Nanobody design against an actinomycete ANTAR domain-containing protein

Target, an ANTAR domain-containing protein from Actinomycetes: MNDDDQEFVEHWCMQVGTRAVSGSPLLGLAGLCLGHTARRFGHLSDEALALAQSLAARAEVDPSDVDGRALDGLDDVRSFLHLW

Starting nanobody, numbered sequentially along the chain: QVQLQESGGGLVQAGGSLRLSCAASGSISSNYVWTWYRQAPGKQREWVATMYSFVGGSYASSVEGRFTLSRDNAKNTVYLQMNSLKPEDTAVYYCNLYASGRQYWGQGTQVTVSS

The predicted pose of the binder on its target:
Amino acid sequence: MNDDDQEFVEHWCMQVGTRAVSGSPLLGLAGLCLGHTARRFGHLSDEALALAQSLAARAEVDPSDVDGRALDGLDDVRSFLHLW
Amino acid sequence: QVQLQESGGGLVQAGGSLRLSCAASGSISSNYVWTWYRQAPGKQREWVATMYSFVGGSYASSVEGRFTLSRDNAKNTVYLQMNSLKPEDTAVYYCNLYASGRQYWGQGTQVTVSS
Repeated sequence: MNDDDQEFVEHWCMQVGTRAVSGSPLLGLAGLCLGHTARRFGHLSDEALALAQSLAARAEVDPSDVDGRALDGLDDVRSFLHLW
Repeated sequence: QVQLQESGGGLVQAGGSLRLSCAASGSISSNYVWTWYRQAPGKQREWVATMYSFVGGSYASSVEGRFTLSRDNAKNTVYLQMNSLKPEDTAVYYCNLYASGRQYWGQGTQVTVSS
């Protein structure tokens, strides 16, 4: 995997995670994919990190808005980026 | 350290408008996400709208077309313009900011919409 592959995956996650309607399974999936990206590459862009945190926070507030896969994704981000 | 202050809430008749503000004090990064949540008495807190620094905003279906996010980066402030207000919009509105890997919450501002 090279930097172009990470940029592609992050771009897709960003498009989906900022555009999908509330309740869409794509929101949880986008969060989960960002966690997998962090696991695979060991880093995320600042924008992708902000999105992962935002989706997880929405899932925490209301799971019918964003499903729990966003929380799983953020757990991976925390574990593999060692940010907090 | 960042502190958030909401303002602009109040009592308004159905069909009216309010503009909420959320001002951040302190230094924030250029990569940030502002989110509005609301909580009516006895109800679960719900997502209202999110503004990303790098793309436009997203809105809950219950408010889309009626609420509009905007920002003033010079003032580190985000606004929620609420038009065509309904009694169902009655709630405490909370501002949330994600910046530099940290989350910040405001204390909330009350919006009451009478019929």

All structures and binding outcomes here are predicted by modeling the two proteins together, not measured.

1. The first mutant changes Ser58 to Tyr in the binder's CDR2, where the serine hydrogen-bonds to the backbone of target Thr18. The predicted effect is negative, and the starting design remains the incumbent. The mutant cannot be placed reliably on the target. A bulky ring probably cannot reach the backbone the way a short polar side chain does.

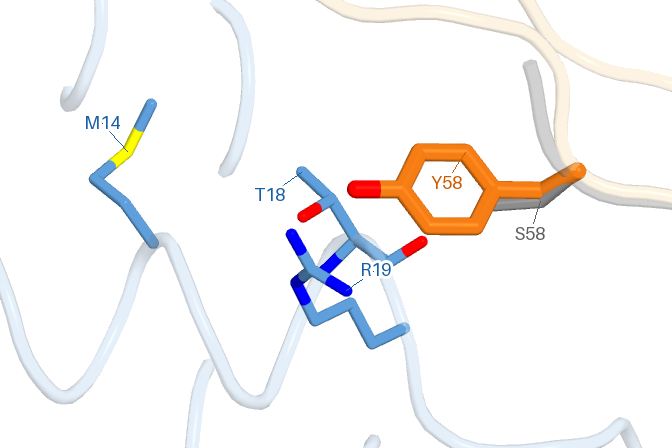
Ser58 to Tyr, overlaid on the earlier pose near target Met14, Thr18 and Arg19, with the old side chain gray, the new one orange and target residues blue. Each close-up shows one of several predicted models, with close polar atoms joined by dashes; the text follows the consensus of the predictions, so the two can differ.

2. Val33 to Leu alters a CDR1 residue that rests against target Ala50. This has a negative predicted effect and is dropped. No dependable binding arrangement emerges. Leucine is longer and branches farther from the backbone, which may suit this helix surface poorly.

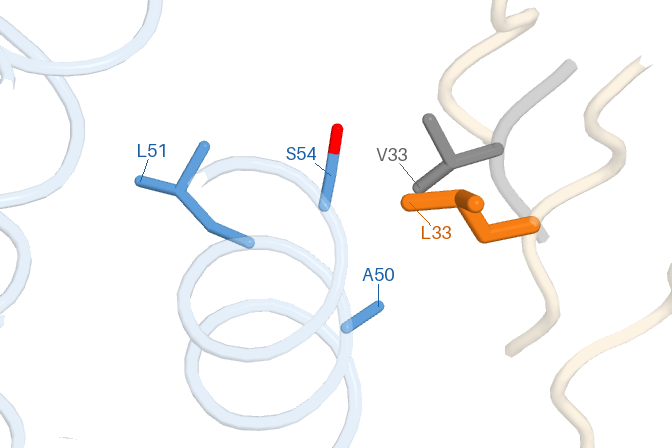
Val33 to Leu beside target Ala50, Leu51 and Ser54.

3. In CDR2, Thr50 to Leu replaces a residue that only grazes target Ser54 and Arg58. The predicted effect is again negative, so threonine stays. The modeled complex is uncertain, perhaps because a larger, nonpolar side chain crowds these two polar neighbors.

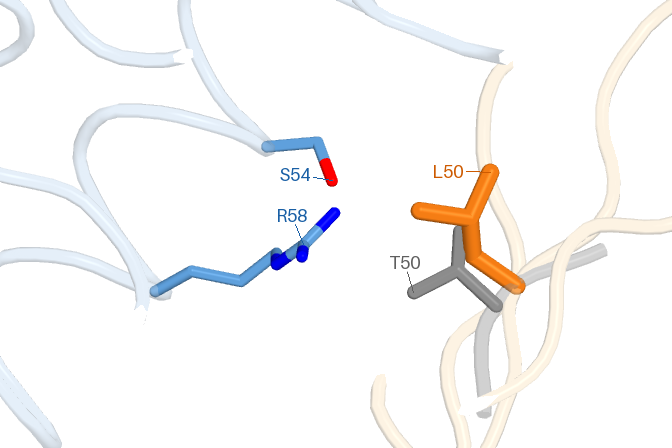
Thr50 to Leu near target Ser54 and Arg58.

4. Asn31 to Ser shortens a CDR1 side chain that hydrogen-bonds to target Asp46. The predicted effect is positive, and this mutant becomes the incumbent. Ser31 lies against Asp46 and hydrogen-bonds to target Glu47, while binder Ser58 loses its bond to the Thr18 backbone. A compact hydroxyl seems to fit this acidic pair well enough to outweigh that loss.

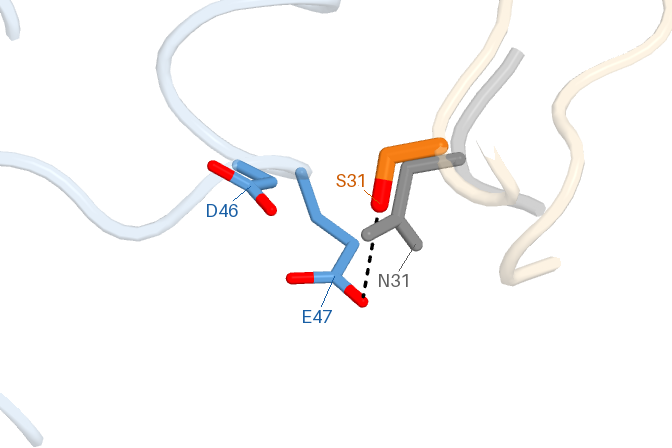
Asn31 to Ser beside target Asp46 and Glu47.

5. Next door in CDR1, Ser30 to Lys changes a residue with no consistent target contact. The predicted effect is neutral, and the incumbent stands. Lysine makes no lasting contact either, so its charge apparently finds no partner.

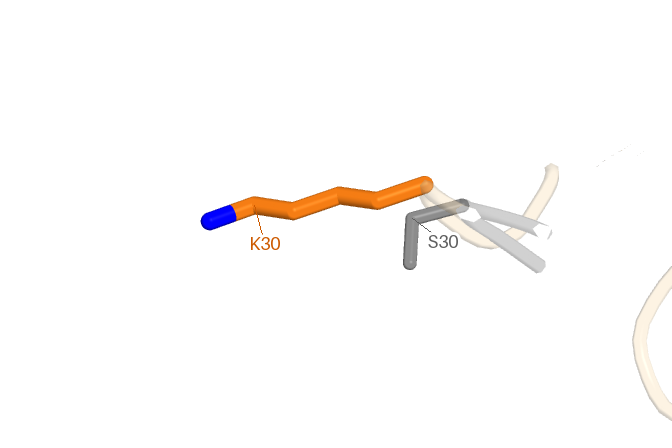
Ser30 to Lys, with no target residue close enough to show.

6. Tyr32 to Phe removes the hydroxyl from another CDR1 residue that does not steadily touch the target. With a neutral predicted effect, the substitution is not kept. Phenylalanine also stays clear of the target, suggesting that the hydroxyl has no role at the interface.

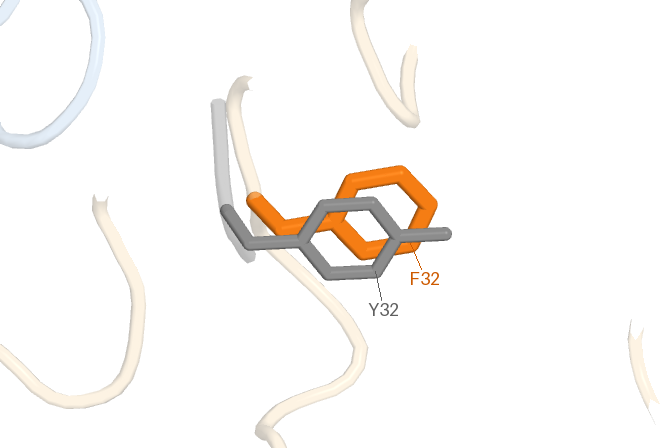
Tyr32 to Phe, with no target residue near enough to be drawn.

7. Ser31 to Tyr enlarges the CDR1 residue that touches target Asp46 and hydrogen-bonds to Glu47. Here the predicted effect is negative, and serine is retained. Tyrosine contacts both acidic residues, but the hydrogen bond is gone. Its hydroxyl probably sits too far out, and a ring is a poor partner for carboxylates.

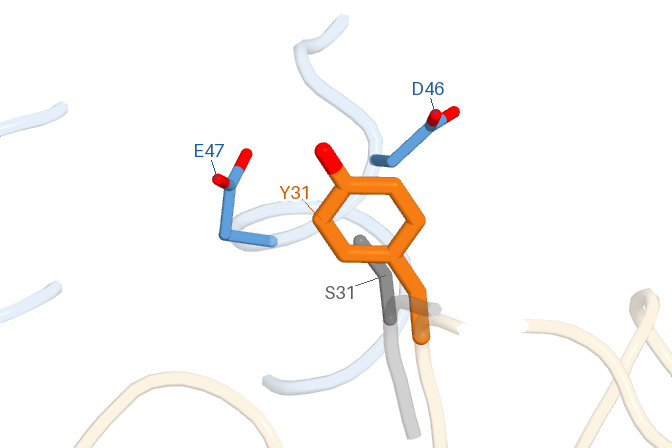
Ser31 to Tyr beside target Asp46 and Glu47.

8. This mutant combines Tyr52 to Val in CDR2 with Arg102 to Thr in CDR3. The tyrosine lies against target Thr18 and Leu51, while the arginine just brushes target Gln53. Together they have a strongly negative predicted effect, and neither is kept. The binder's position becomes uncertain. Losing the ring is a plausible cause, but this mutant cannot separate the two substitutions.

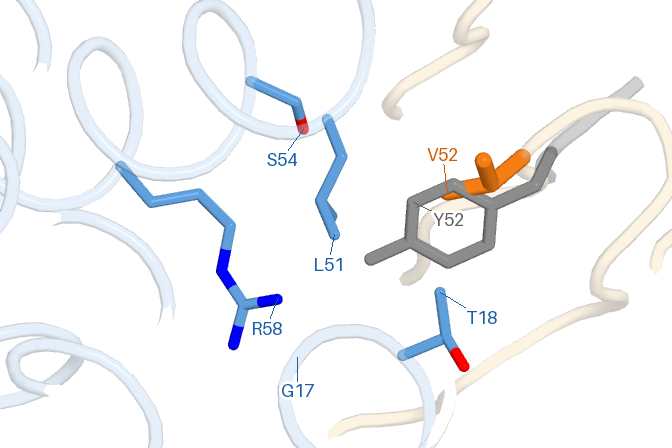
Tyr52 to Val, overlaid on the earlier pose among target Gly17, Thr18, Leu51, Ser54 and Arg58.

9. Ser58 to Asn in CDR2 is paired with Gly101 to Ala in CDR3. In the incumbent, Ser58 only skims target Thr18, and the Gly101 backbone hydrogen-bonds to target Gln53. The predicted effect is positive, and both substitutions enter the incumbent. Asn58 hydrogen-bonds to the backbone of target Thr18 and Ala20, probably helped by the longer reach of its amide. Ala101 meets target Trp84, though the Gln53 bond is not seen in this model. Either substitution, or both, could account for the gain.

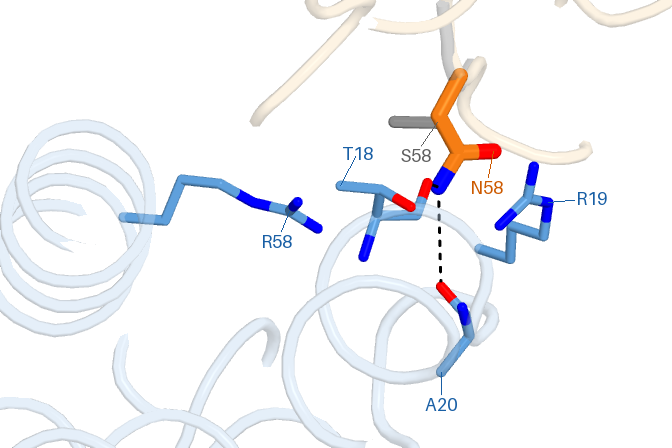
Ser58 to Asn near target Thr18, Arg19, Ala20 and Arg58.

10. Val33 to Ile adds one carbon to the CDR1 residue now touching target Ala50 and Ser54. The predicted effect comes out negative, leaving valine in place. Isoleucine keeps both contacts, but binder Tyr52 loses touch with target Leu51. The extra bulk may nudge the neighboring ring aside.

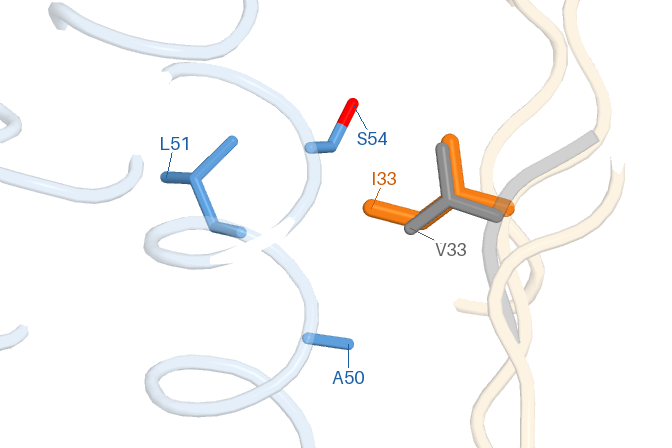
Val33 to Ile beside target Ala50, Leu51 and Ser54.

11. Ser31 to Lys puts a positive charge at a CDR1 position that, in the current incumbent, rests against target Asp46. The predicted effect is strongly negative, and the mutant is set aside. No trustworthy complex is obtained, despite the complementary acidic residues nearby. Taken with the asparagine and tyrosine results, this suggests that small size matters more here than charge.

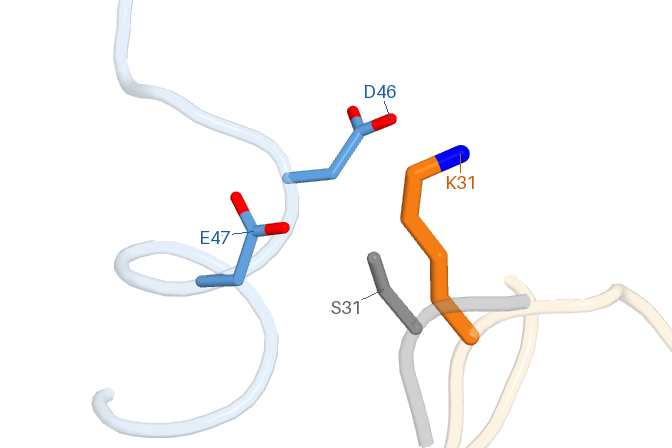
Ser31 to Lys, overlaid on the earlier pose beside target Asp46 and Glu47.

12. Asn58 to Tyr replaces the CDR2 amide that hydrogen-bonds to the backbone of target Thr18 and Ala20. A strongly negative predicted effect keeps asparagine in the incumbent. As in the first mutant, tyrosine here leaves the binding arrangement unresolved. The ring probably lacks room and cannot reproduce the amide's bonds.

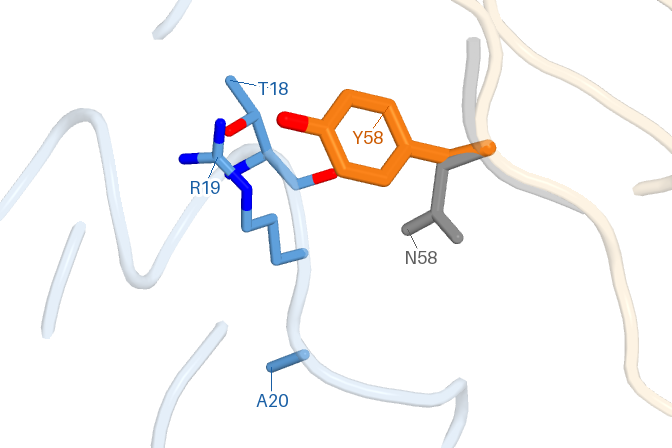
Asn58 to Tyr, overlaid on the earlier pose near target Thr18, Arg19 and Ala20.

13. Tyr52 to Asn, made alone, swaps the CDR2 ring lying on target Thr18 and Leu51 for a small amide. Its predicted effect is strongly negative, so tyrosine stays. The model no longer settles on a reliable placement. Asparagine is likely too short and polar to cover the same surface.

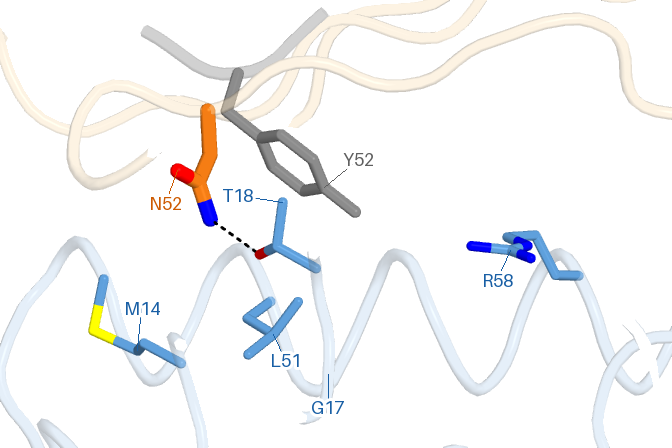
Tyr52 to Asn among target Met14, Gly17, Thr18, Leu51 and Arg58.

14. Tyr52 to Asp introduces a negative charge at the same contact with target Thr18 and Leu51. The predicted effect is strongly negative here too, and the incumbent is unchanged. The binding mode is again uncertain, even with target Arg58 nearby as a possible charge partner. Nonpolar, polar and acidic replacements have all fared badly (valine alongside another substitution), which points to the missing ring as the shared cause.

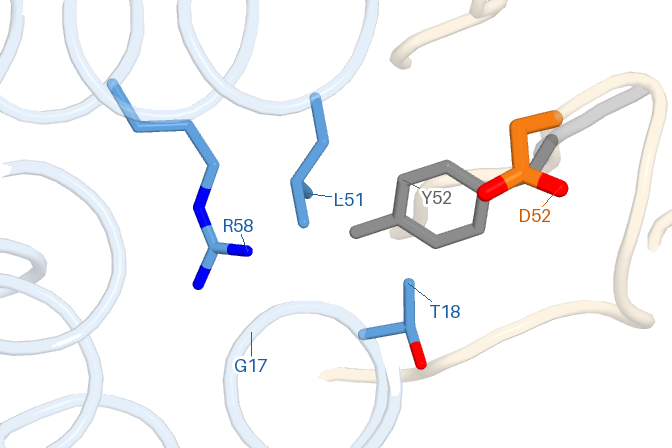
Tyr52 to Asp, overlaid on the earlier pose among target Gly17, Thr18, Leu51 and Arg58.

15. In CDR3, Tyr98 to Val shrinks a residue that sits against target Gln53. The predicted effect is strongly positive, making this mutant the new incumbent. Valine touches the same glutamine, so the contacts do not explain the gain. One possibility is that a smaller side chain lets CDR3 settle more comfortably against the helix.

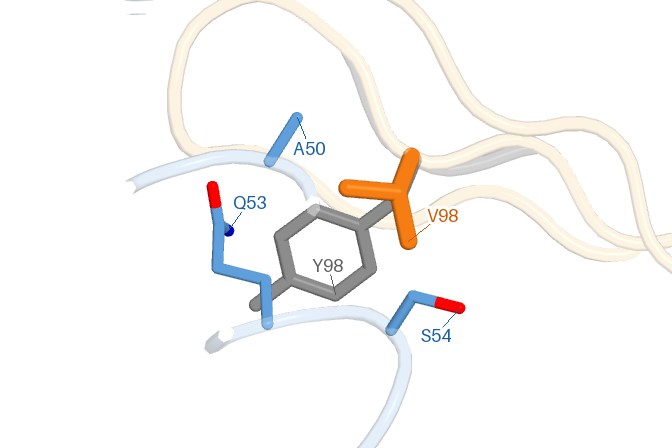
Tyr98 to Val near target Ala50, Gln53 and Ser54.

16. Phe54 to Leu alters the CDR2 residue that spans target Met14 and Glu47. The substitution has a negative predicted effect and is not adopted. Leucine keeps the Glu47 contact but loses Met14. The broader ring seems necessary to reach the methionine, a common partner for aromatic side chains.

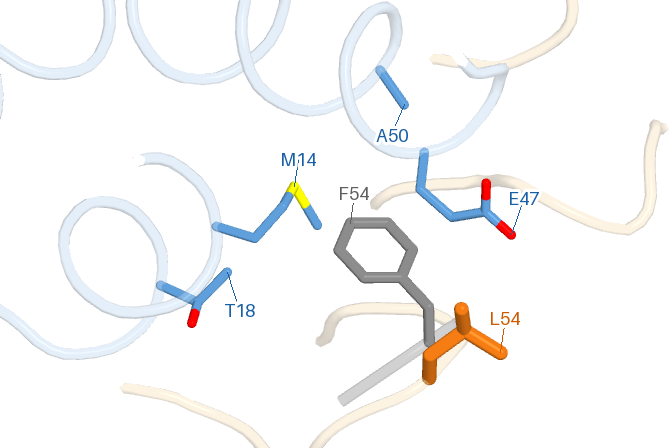
Phe54 to Leu among target Met14, Thr18, Glu47 and Ala50.

17. Val33 to Ile is made again, now with Val98 present and the CDR1 valine still touching target Ala50 and Ser54. This time the predicted effect is neutral, and the incumbent holds. Isoleucine keeps both contacts and adds target Leu51, while binder Ser31 regains its hydrogen bond to target Glu47. However, binder Tyr52 loses Leu51, and Ala101 loses the backbone bond to target Gln53 that it has in the incumbent. These gains and losses may roughly cancel.

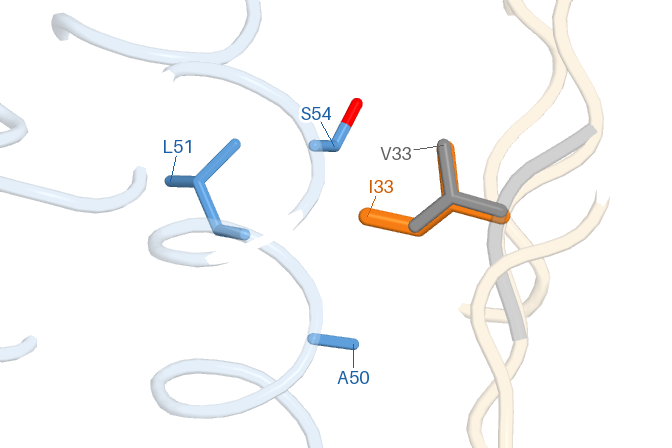
Val33 to Ile near target Ala50, Leu51 and Ser54.

The best design overall is mutant 15, which carries Asn31 to Ser, Ser58 to Asn, Tyr98 to Val and Gly101 to Ala. Relative to the start, their combined predicted effect is strongly positive, and the interface is modeled with confidence.

Final nanobody: QVQLQESGGGLVQAGGSLRLSCAASGSISSSYVWTWYRQAPGKQREWVATMYSFVGGNYASSVEGRFTLSRDNAKNTVYLQMNSLKPEDTAVYYCNLVASARQYWGQGTQVTVSS

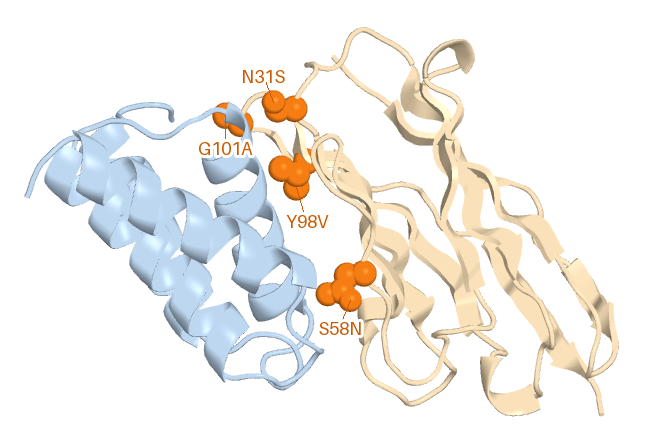
The final complex, with the target pale blue, the binder pale orange and side chains that differ from the start as orange spheres.

Against this largely helical site, the predictions favor two aromatic anchors in CDR2: Tyr52 on target Thr18 and Leu51, and Phe54 on target Met14 and Glu47. Around them, they favor compact side chains. These are Ser31 against target Asp46, Val33 against Ala50 and Ser54, and Val98 against Gln53. Asn58, bonding to the target backbone at Thr18 and Ala20, and Ala101, meeting target Gln53 and Trp84, are favored as a pair.

Other modeled contacts are never varied, so their preferences are unknown. Binder Val55 touches target Thr18. In the framework, Tyr37, Arg45 and Trp105 gather around target Val61, Trp47 lies against Ser22, Arg58 and Asp65, and Gln44 hydrogen-bonds to Asp62.

The predictions disfavor removing either CDR2 ring, and placing tyrosine at binder position 58, tyrosine or lysine at 31, or leucine at 33 or 50. Isoleucine at 33 is neutral at best, and the substitutions tried at 30 and 32, which make no steady target contact, bring no predicted benefit.